Working through side-chain replacements in a nanobody against a bacterial cold-shock domain

The target is a bacterial protein containing a cold-shock domain (CSD), and the starting design is a 121-residue nanobody that lies across its exposed strands and neighboring loops. All the structures and outcomes here are computed, with each effect judged at a predicted interface and nothing measured.

Target sequence: MSNQVIGTVKWFNEAKGFGFISQANGNDLFVHFRNILGDGFKKLIEGDQVSFTVGKGPKGLQAENVTTI

Starting nanobody: QVQLVESGGGLVQAGGSLRLSCAASGFTFSKEYMHWYRQAPGKEREWVAAIDPSGSETHYADSVKGRFTISRDNAKNTVYLQMNSLKPEDTAVYYCNVYMVFSDDDDEDYWGQGTQVTVSS

Folding the sequences together gives this model.
Amino acid sequence: MSNQVIGTVKWFNEAKGFGFISQANGNDLFVHFRNILGDGFKKLIEGDQVSFTVGKGPKGLQAENVTTI
Amino acid sequence: QVQLVESGGGLVQAGGSLRLSCAASGFTFSKEYMHWYRQAPGKEREWVAAIDPSGSETHYADSVKGRFTISRDNAKNTVYLQMNSLKPEDTAVYYCNVYMVFSDDDDEDYWGQGTQVTVSS
């Protein structure tokens, strides 16, 4: 059983390669472009729904294995 | 030798206001997003607000939107957090943060030592 979470992209800056994902029942989570799954698709658009796992990074909790749905 | 030094924390009654400052040095401040985070006892560190290099784009956690305002002064290398309508649940250590991406996957994440904000009922 995976620890998959559904969230919504709050904002993402393509030039800097990071942003934040909101969750219904949790803190907003940092997302780095390296944690977005897929070839040739390394950006998120505000308002996109995403599936991800919660991992630990240098800022604390972060979104990992991020896929748009 | 990146340095971030927060100030302006303190004890305040619910409904009150505080203004936090973060003096930055050791990097090109005007080219980086700046962030505020906070951590209450026994909780994970949570993101509060972000501001882009120019100061024109701001983002807030839903829990603080409408009450907190992030701003910056690039001439003084300082980022601010104006906190209004404070609630006891805003009690936390507030951290200034910069995340810089370098070439060769050498990312650097820098934090200040934090400033305590305590909101009493």
């Amino acid at each position: 059983m995976s620890n998959q979470v559904i969230g919504t992209v709050k904002w993402f800056n393509e030039a800097k390669g990071f942003g934040f994902i909101s969750q219904a029942n949790g803190n907003d989570l940092f997302v780095h472009f390296r944690n977005i799954l897929g070839d040739g698709f390394k950006k998120l658009i505000e308002g996109d729904q995403v599936s991800f796992t919660v991992g630990k990074g240098p800022k604390g909790l972060q979104a990992e294995n991020v896929t748009t749905i | 030798q990146v340095q971030l030094v927060e100030s302006g924390g303190g004890l305040v009654q619910a409904g009150g206001s505080l203004r936090l400052s973060c003096a930055a040095s050791g990097f090109t401040f005007s080219k980086e997003y700046m962030h505020w985070y906070r951590q209450a006892p026994g909780k994970e560190r949570e993101w509060v607000a972000a501001i882009d290099p120019s100061g024109s784009e701001t983002h807030y956690a839903d829990s603080v939107k409408g009450r907190f305002t992030i701003s910056r002064d690039n001439a003084k290398n300082t980022v601010y957090l104006q906190m209004n309508s404070l609630k006891p649940e805003d009690t936390a250590v507030y951290y200034c943060n910069v995340y810089m991406v370098f070439s060769d996957d050498d990312d650097e994440d820098y934090w200040g030592q934090g400033t305590q904000v305590t909101v009493s009922s």

Numbering runs sequentially along each chain, without an antibody scheme. The target presents an aromatic face of W11, F18, F20, F30 and H32, bordered by positively charged K10, K16, R34 and K59. The nanobody covers it with Y33 and H35 from CDR1, W47 from the framework and Y99 from CDR3, while its acidic residues pair with the border. Each trial is compared with the baseline, meaning the best design so far.

Trial 1. H35I/Y99L changes two central binder residues. H35 rests on target W11 and F18, while Y99 lies against F18, F30, H32 and K59 and hydrogen-bonds to H32. Predicted binding improves, and both replacements enter the baseline. I35 keeps F18, and L99 keeps all but H32. Further along CDR3, V101 gains target F33 and the F102 backbone bonds to R34. Compact aliphatic side chains may let the loop settle better, though the credit belongs to the pair.

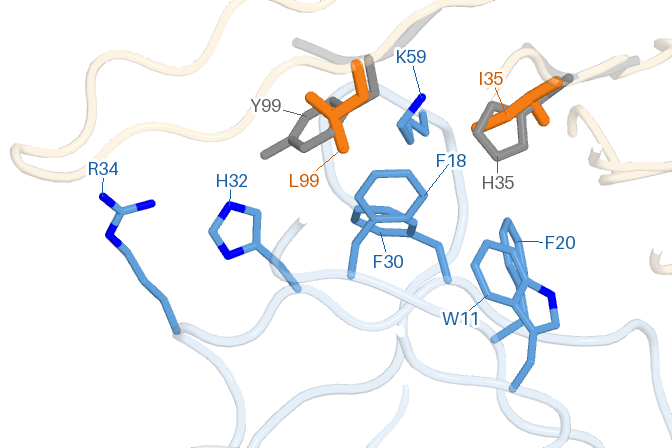
Y99L and H35I near target W11, F18, F30, H32 and K59, with old side chains in gray, new ones in orange and target residues in blue. Here and below, any dashes link polar atoms that lie close in one sampled model; the text goes by what most predictions agree on, which may be fewer bonds.

Trial 2. In E57S/F102L, binder E57 has no lasting contact, and F102 holds target R34 through its backbone. The variant is predicted to perform on par with the baseline, which stays. Neither new residue engages the target, so that backbone bond seems dispensable here.

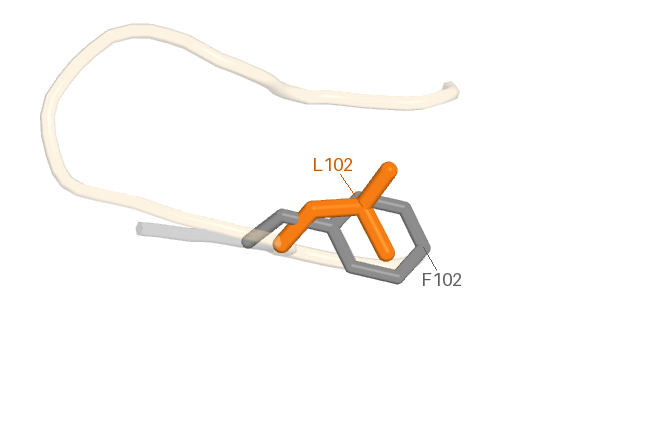
F102L, with no target residue close enough to draw.

Trial 3. V101T/S103W replaces a binder valine nestled against target H32 and F33 and a serine that just grazes R34. On this prediction, binding would be much weaker. T101 sits by target K16 instead, W103 only brushes R34, and binder I35 loses F18. A polar group at 101 or a bulky ring at 103 could be displacing the loop.

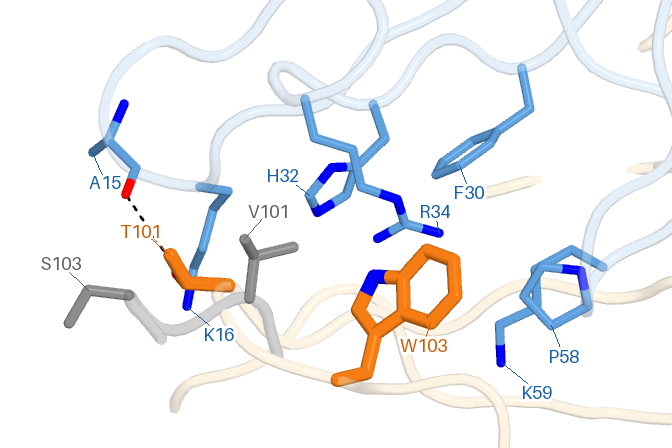
V101T and S103W with target K16, F30, H32, R34 and K59.

Trial 4. Y33V shortens a CDR1 residue that touches target W11, N13, K16 and F18 and hydrogen-bonds to N13. Modelled binding improves, so V33 is carried forward. The valine still reaches N13, K16 and F18, while binder W47 regains the W11 contact it lost in trial 1 and bonds to D28. Removing the ring probably lets the framework seat better, outweighing the lost hydrogen bond and a few peripheral contacts.

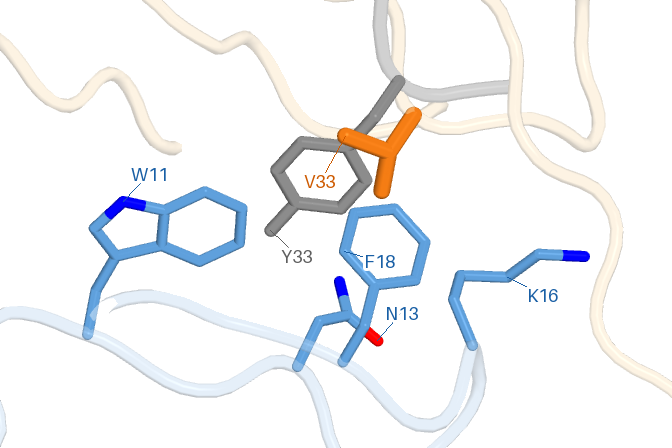
Y33V beside target W11, N13, K16 and F18.

Trial 5. D107N/D109S neutralizes two CDR3 aspartates. D107 hydrogen-bonds to target H32 and forms a salt bridge with R34, and D109 pairs with K59. The variant does worse than the baseline in the prediction. N107 merely skims H32 and P58, S109 moves against P58, and binder V101 loses F33. This positive edge of the target likely favors acidic partners.

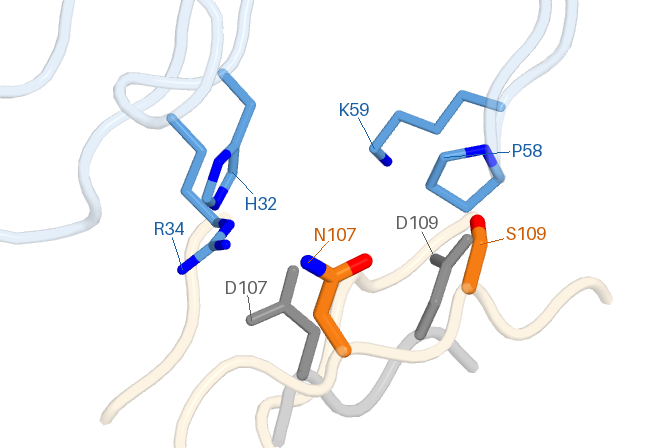
D107N and D109S with target H32, R34, P58 and K59.

Trial 6. E32F/P53F puts rings in place of binder E32, which forms a salt bridge with target K16, and P53, which lightly touches N13. Binding would be weaker on this prediction. Both phenylalanines make only glancing contact with K16, apparently a poor trade for a charge pair.

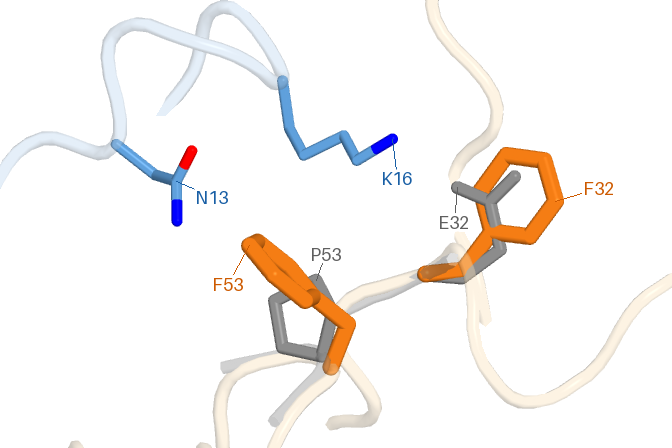
E32F and P53F near target N13 and K16.

Trial 7. S103L/D104F changes two CDR3 residues that have no consistent hold on the target in the current baseline. Computed binding improves, and the pair is kept. L103 leans on target F33 and bonds to R34 through its backbone, while F104 only grazes R34. Binder I35 gains W11, and D105 gives up its salt bridge to R34. Covering F33 with leucine is a plausible source of the gain, but the replacements are not separated.

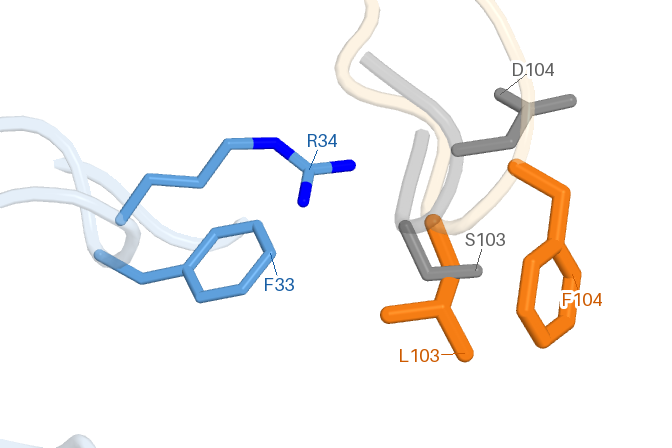
S103L and D104F beside target F33 and R34.

Trial 8. M100K adds a positive charge at a CDR3 position with no regular target contact. The variant is predicted to perform far worse than the baseline. K100 makes no contact either, yet binder V33 loses target N13 and K16, and I35 shifts from W11 to F20. The effect looks indirect: methionine may support the loop's shape, or lysine may be unwelcome near such a positive surface.

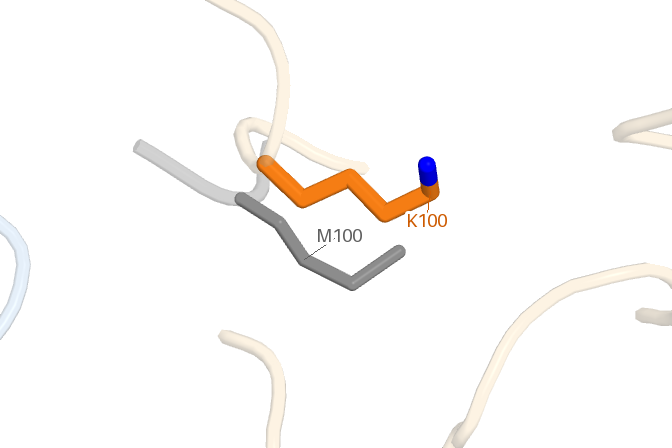
M100K, with no target residue in drawing range.

Trial 9. M100K/D105S combines that lysine with a change at binder D105, which only skims target R34. M100, as before, does not engage the target. Predicted binding would again be much weaker. Neither new residue makes contact, and V33 and I35 suffer the same losses as in trial 8, so the lysine is the likely cause.

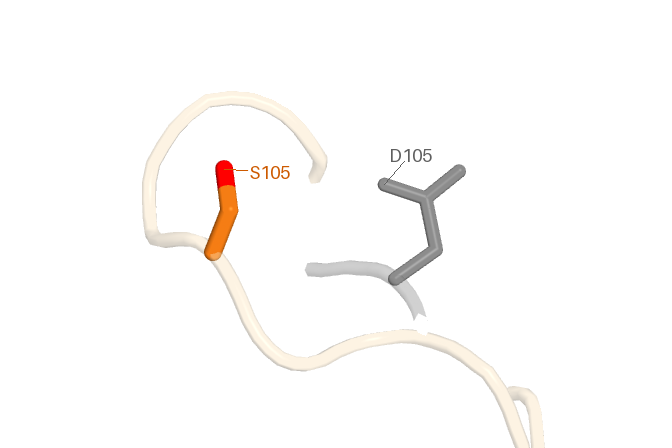
D105S, with the old binder laid onto the new pose and no target residue near enough to draw.

Trial 10. E32Q/D107I removes binder E32's salt bridge to target K16 and replaces D107, now touching and hydrogen-bonding to H32. Modelled binding worsens sharply. Q32 retains a hydrogen bond to K16, while I107 lies against H32 and R34 without one, and binder V101 loses H32. Either lost acid could be responsible.

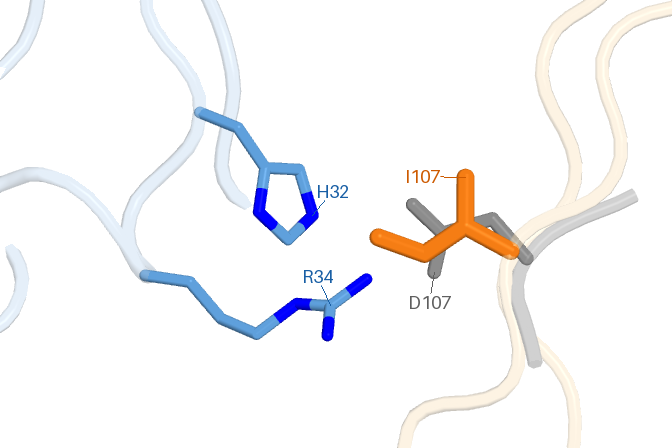
D107I next to target H32 and R34.

Trial 11. F102Y/D105N alters binder F102, whose backbone bonds to target R34, and D105, which brushes the same arginine. The variant matches the baseline in the prediction and is not adopted. Both interactions survive, as fits conservative changes to side chains that contribute little directly.

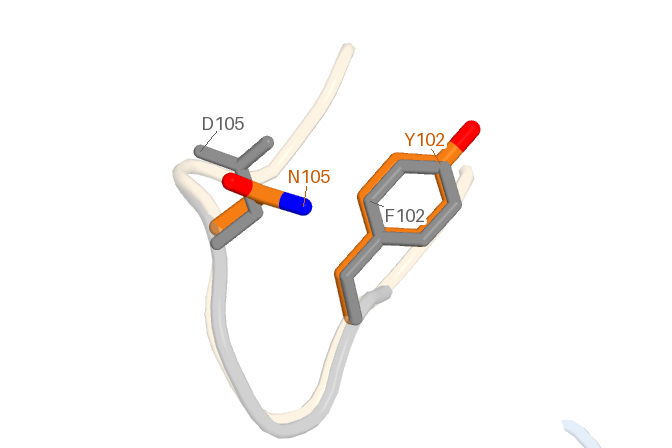
F102Y and D105N, with no target residue close enough to show.

Trial 12. L99R/F102N replaces the binder leucine lying on target F18, F30 and K59, along with F102 and its backbone link to R34. Binding is expected to be much weaker. R99 still reaches both rings but brings its charge close to K59, N102 makes no contact, and binder V101 loses H32 and F33. Repulsion at 99 is a reasonable suspect, though N102 may contribute.

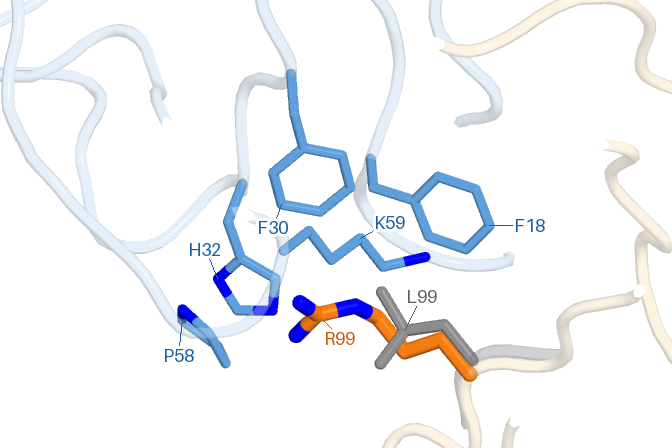
L99R among target F18, F30, H32, P58 and K59.

Trial 13. E57K reverses the charge of a CDR2 residue that stays clear of the target. Predicted binding holds, and the baseline is unchanged. K57 stays clear too, suggesting that charge matters little at this spot.

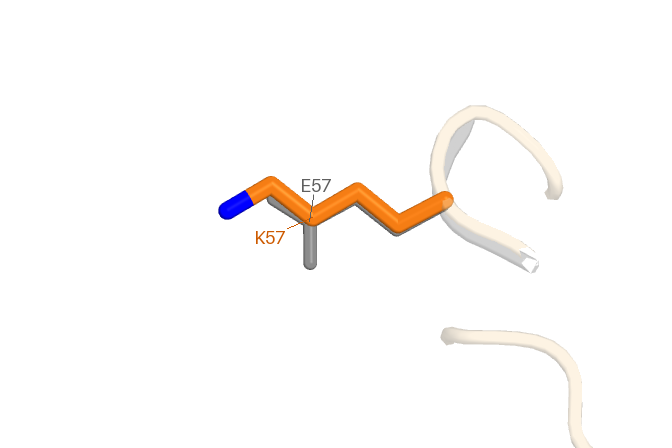
E57K, with no target residue within drawing distance.

Trial 14. D105S on its own replaces the binder aspartate that grazes target R34. The computed result is level with the baseline, which remains. S105 grazes R34 in turn, strengthening the case that M100K caused the drop in trial 9.

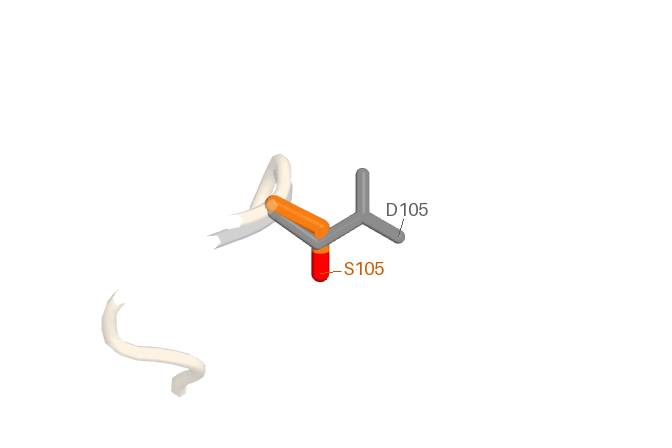
D105S, with no target residue near enough to show.

Trial 15. V33I adds a carbon to the binder valine touching target N13, K16 and F18. On this prediction, binding would be no different, so V33 stays. I33 picks up target W11 as binder I35 loses it, which looks like an even exchange.

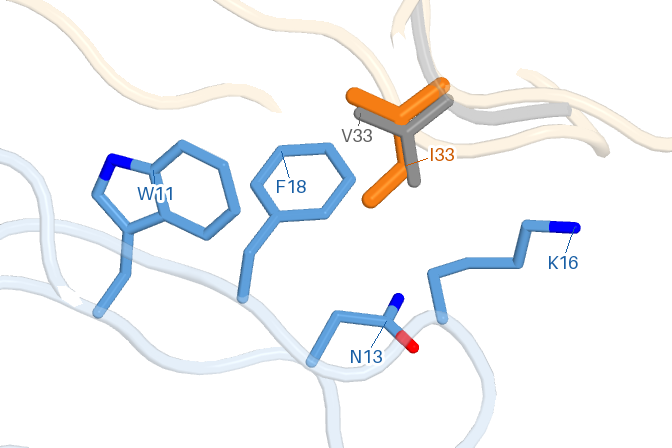
V33I with target W11, N13, K16 and F18.

Trial 16. D107I alone replaces the binder's hydrogen-bonding partner for target H32. Predicted binding worsens greatly. I107 touches H32 and R34, but binder V101 loses H32, I35 loses W11 and K31 loses its backbone bond to K16. This replacement is enough to account for trial 10. Since asparagine also fails to keep the H32 bond, the carboxylate itself probably matters.

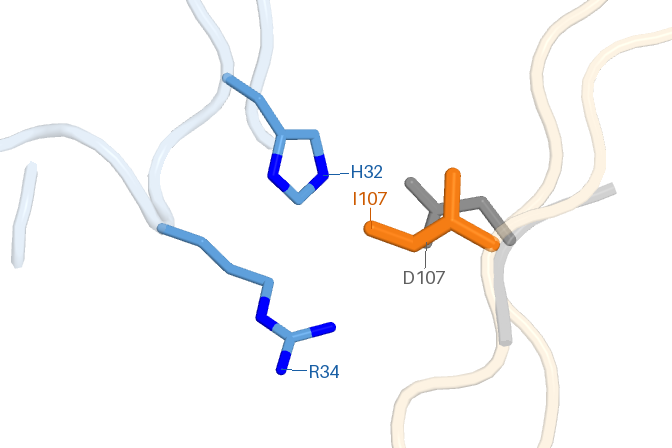
D107I against target H32 and R34.

Trial 17. D52N/V101A changes binder D52, in slight contact with target N13, and V101, which sits against H32 and F33. The variant falls far below the baseline in the prediction. Neither new residue holds the target, and V33 and I35 lose contacts as well. Alanine is probably too short to fill valine's place, although D52N is not tested separately.

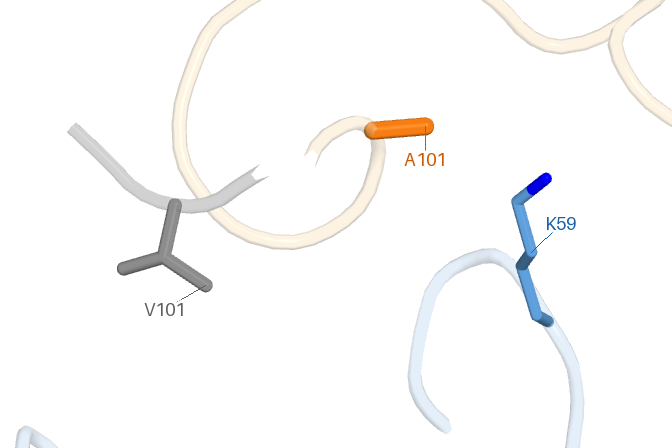
V101A near target K59, with the old binder laid onto the new pose.

Trial 18. I35H/L103S restores two starting residues, removing binder I35 from target W11 and F18, and L103 from F33 and R34. Modelled binding would be much weaker. H35 touches the same rings as isoleucine, but S103 only skims F33 and F41, and the backbone bonds from 102 and 103 to R34 disappear. That points toward a loosened CDR3, without clearing H35.

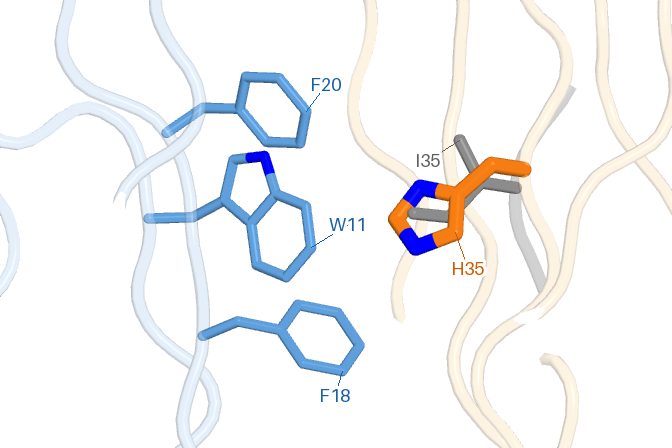
I35H with target W11, F18 and F20.

Trial 19. L99W/D109T enlarges the binder leucine on target F18, F30 and K59 and removes D109's salt bridge to K59. Computed binding worsens markedly. W99 extends to H32 and P58, and T109 still touches K59 without a charge pair, but binder V101 loses H32 and F33. The large ring may crowd out V101, and the missing charge may add to the cost.

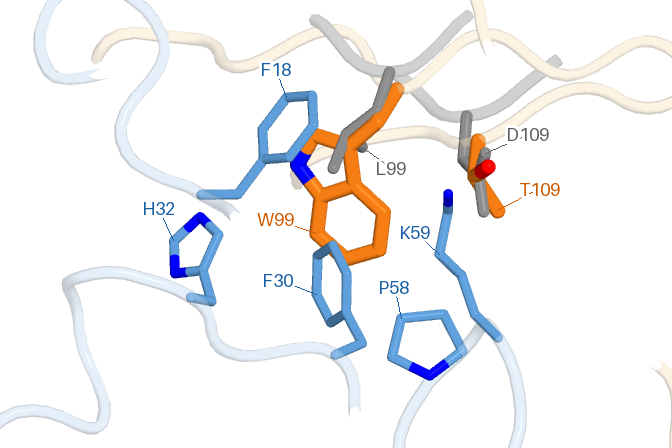
L99W and D109T among target F18, F30, H32, P58 and K59.

The best design overall is the one from trial 7, carrying Y33V/H35I/Y99L/S103L/D104F. It is predicted to bind far better than the start, and its interface is modelled with confidence.

Final nanobody: QVQLVESGGGLVQAGGSLRLSCAASGFTFSKEVMIWYRQAPGKEREWVAAIDPSGSETHYADSVKGRFTISRDNAKNTVYLQMNSLKPEDTAVYYCNVLMVFLFDDDEDYWGQGTQVTVSS

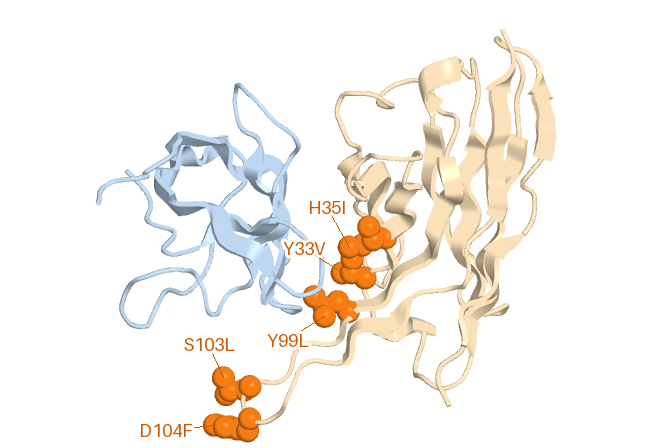
The whole final complex, with the target in pale blue, the binder in pale orange and side chains that differ from the start as orange spheres.

For this target, the predictions favor covering the aromatic face with modest aliphatic side chains: valine or isoleucine at binder 33, isoleucine at 35 and leucine at 99, with framework W47 against target W11 and F20. Binder V101 and L103 extend that cover to target H32 and F33. Around the edge, they favor acids, most clearly binder D107 at target H32, along with E32 at K16 and D109 at K59, where the evidence comes from paired replacements. Binder D62 also pairs with target K10, but is never varied.

Binder positions 57 and 105 tolerate the changes tried, and 102 accepts leucine or tyrosine. The clearest things to avoid are lysine at 100, even though that position makes no direct contact, and isoleucine at 107. Paired trials also argue against arginine or tryptophan at 99, a smaller or more polar residue at 101, and stripping the acids that face the target's lysines.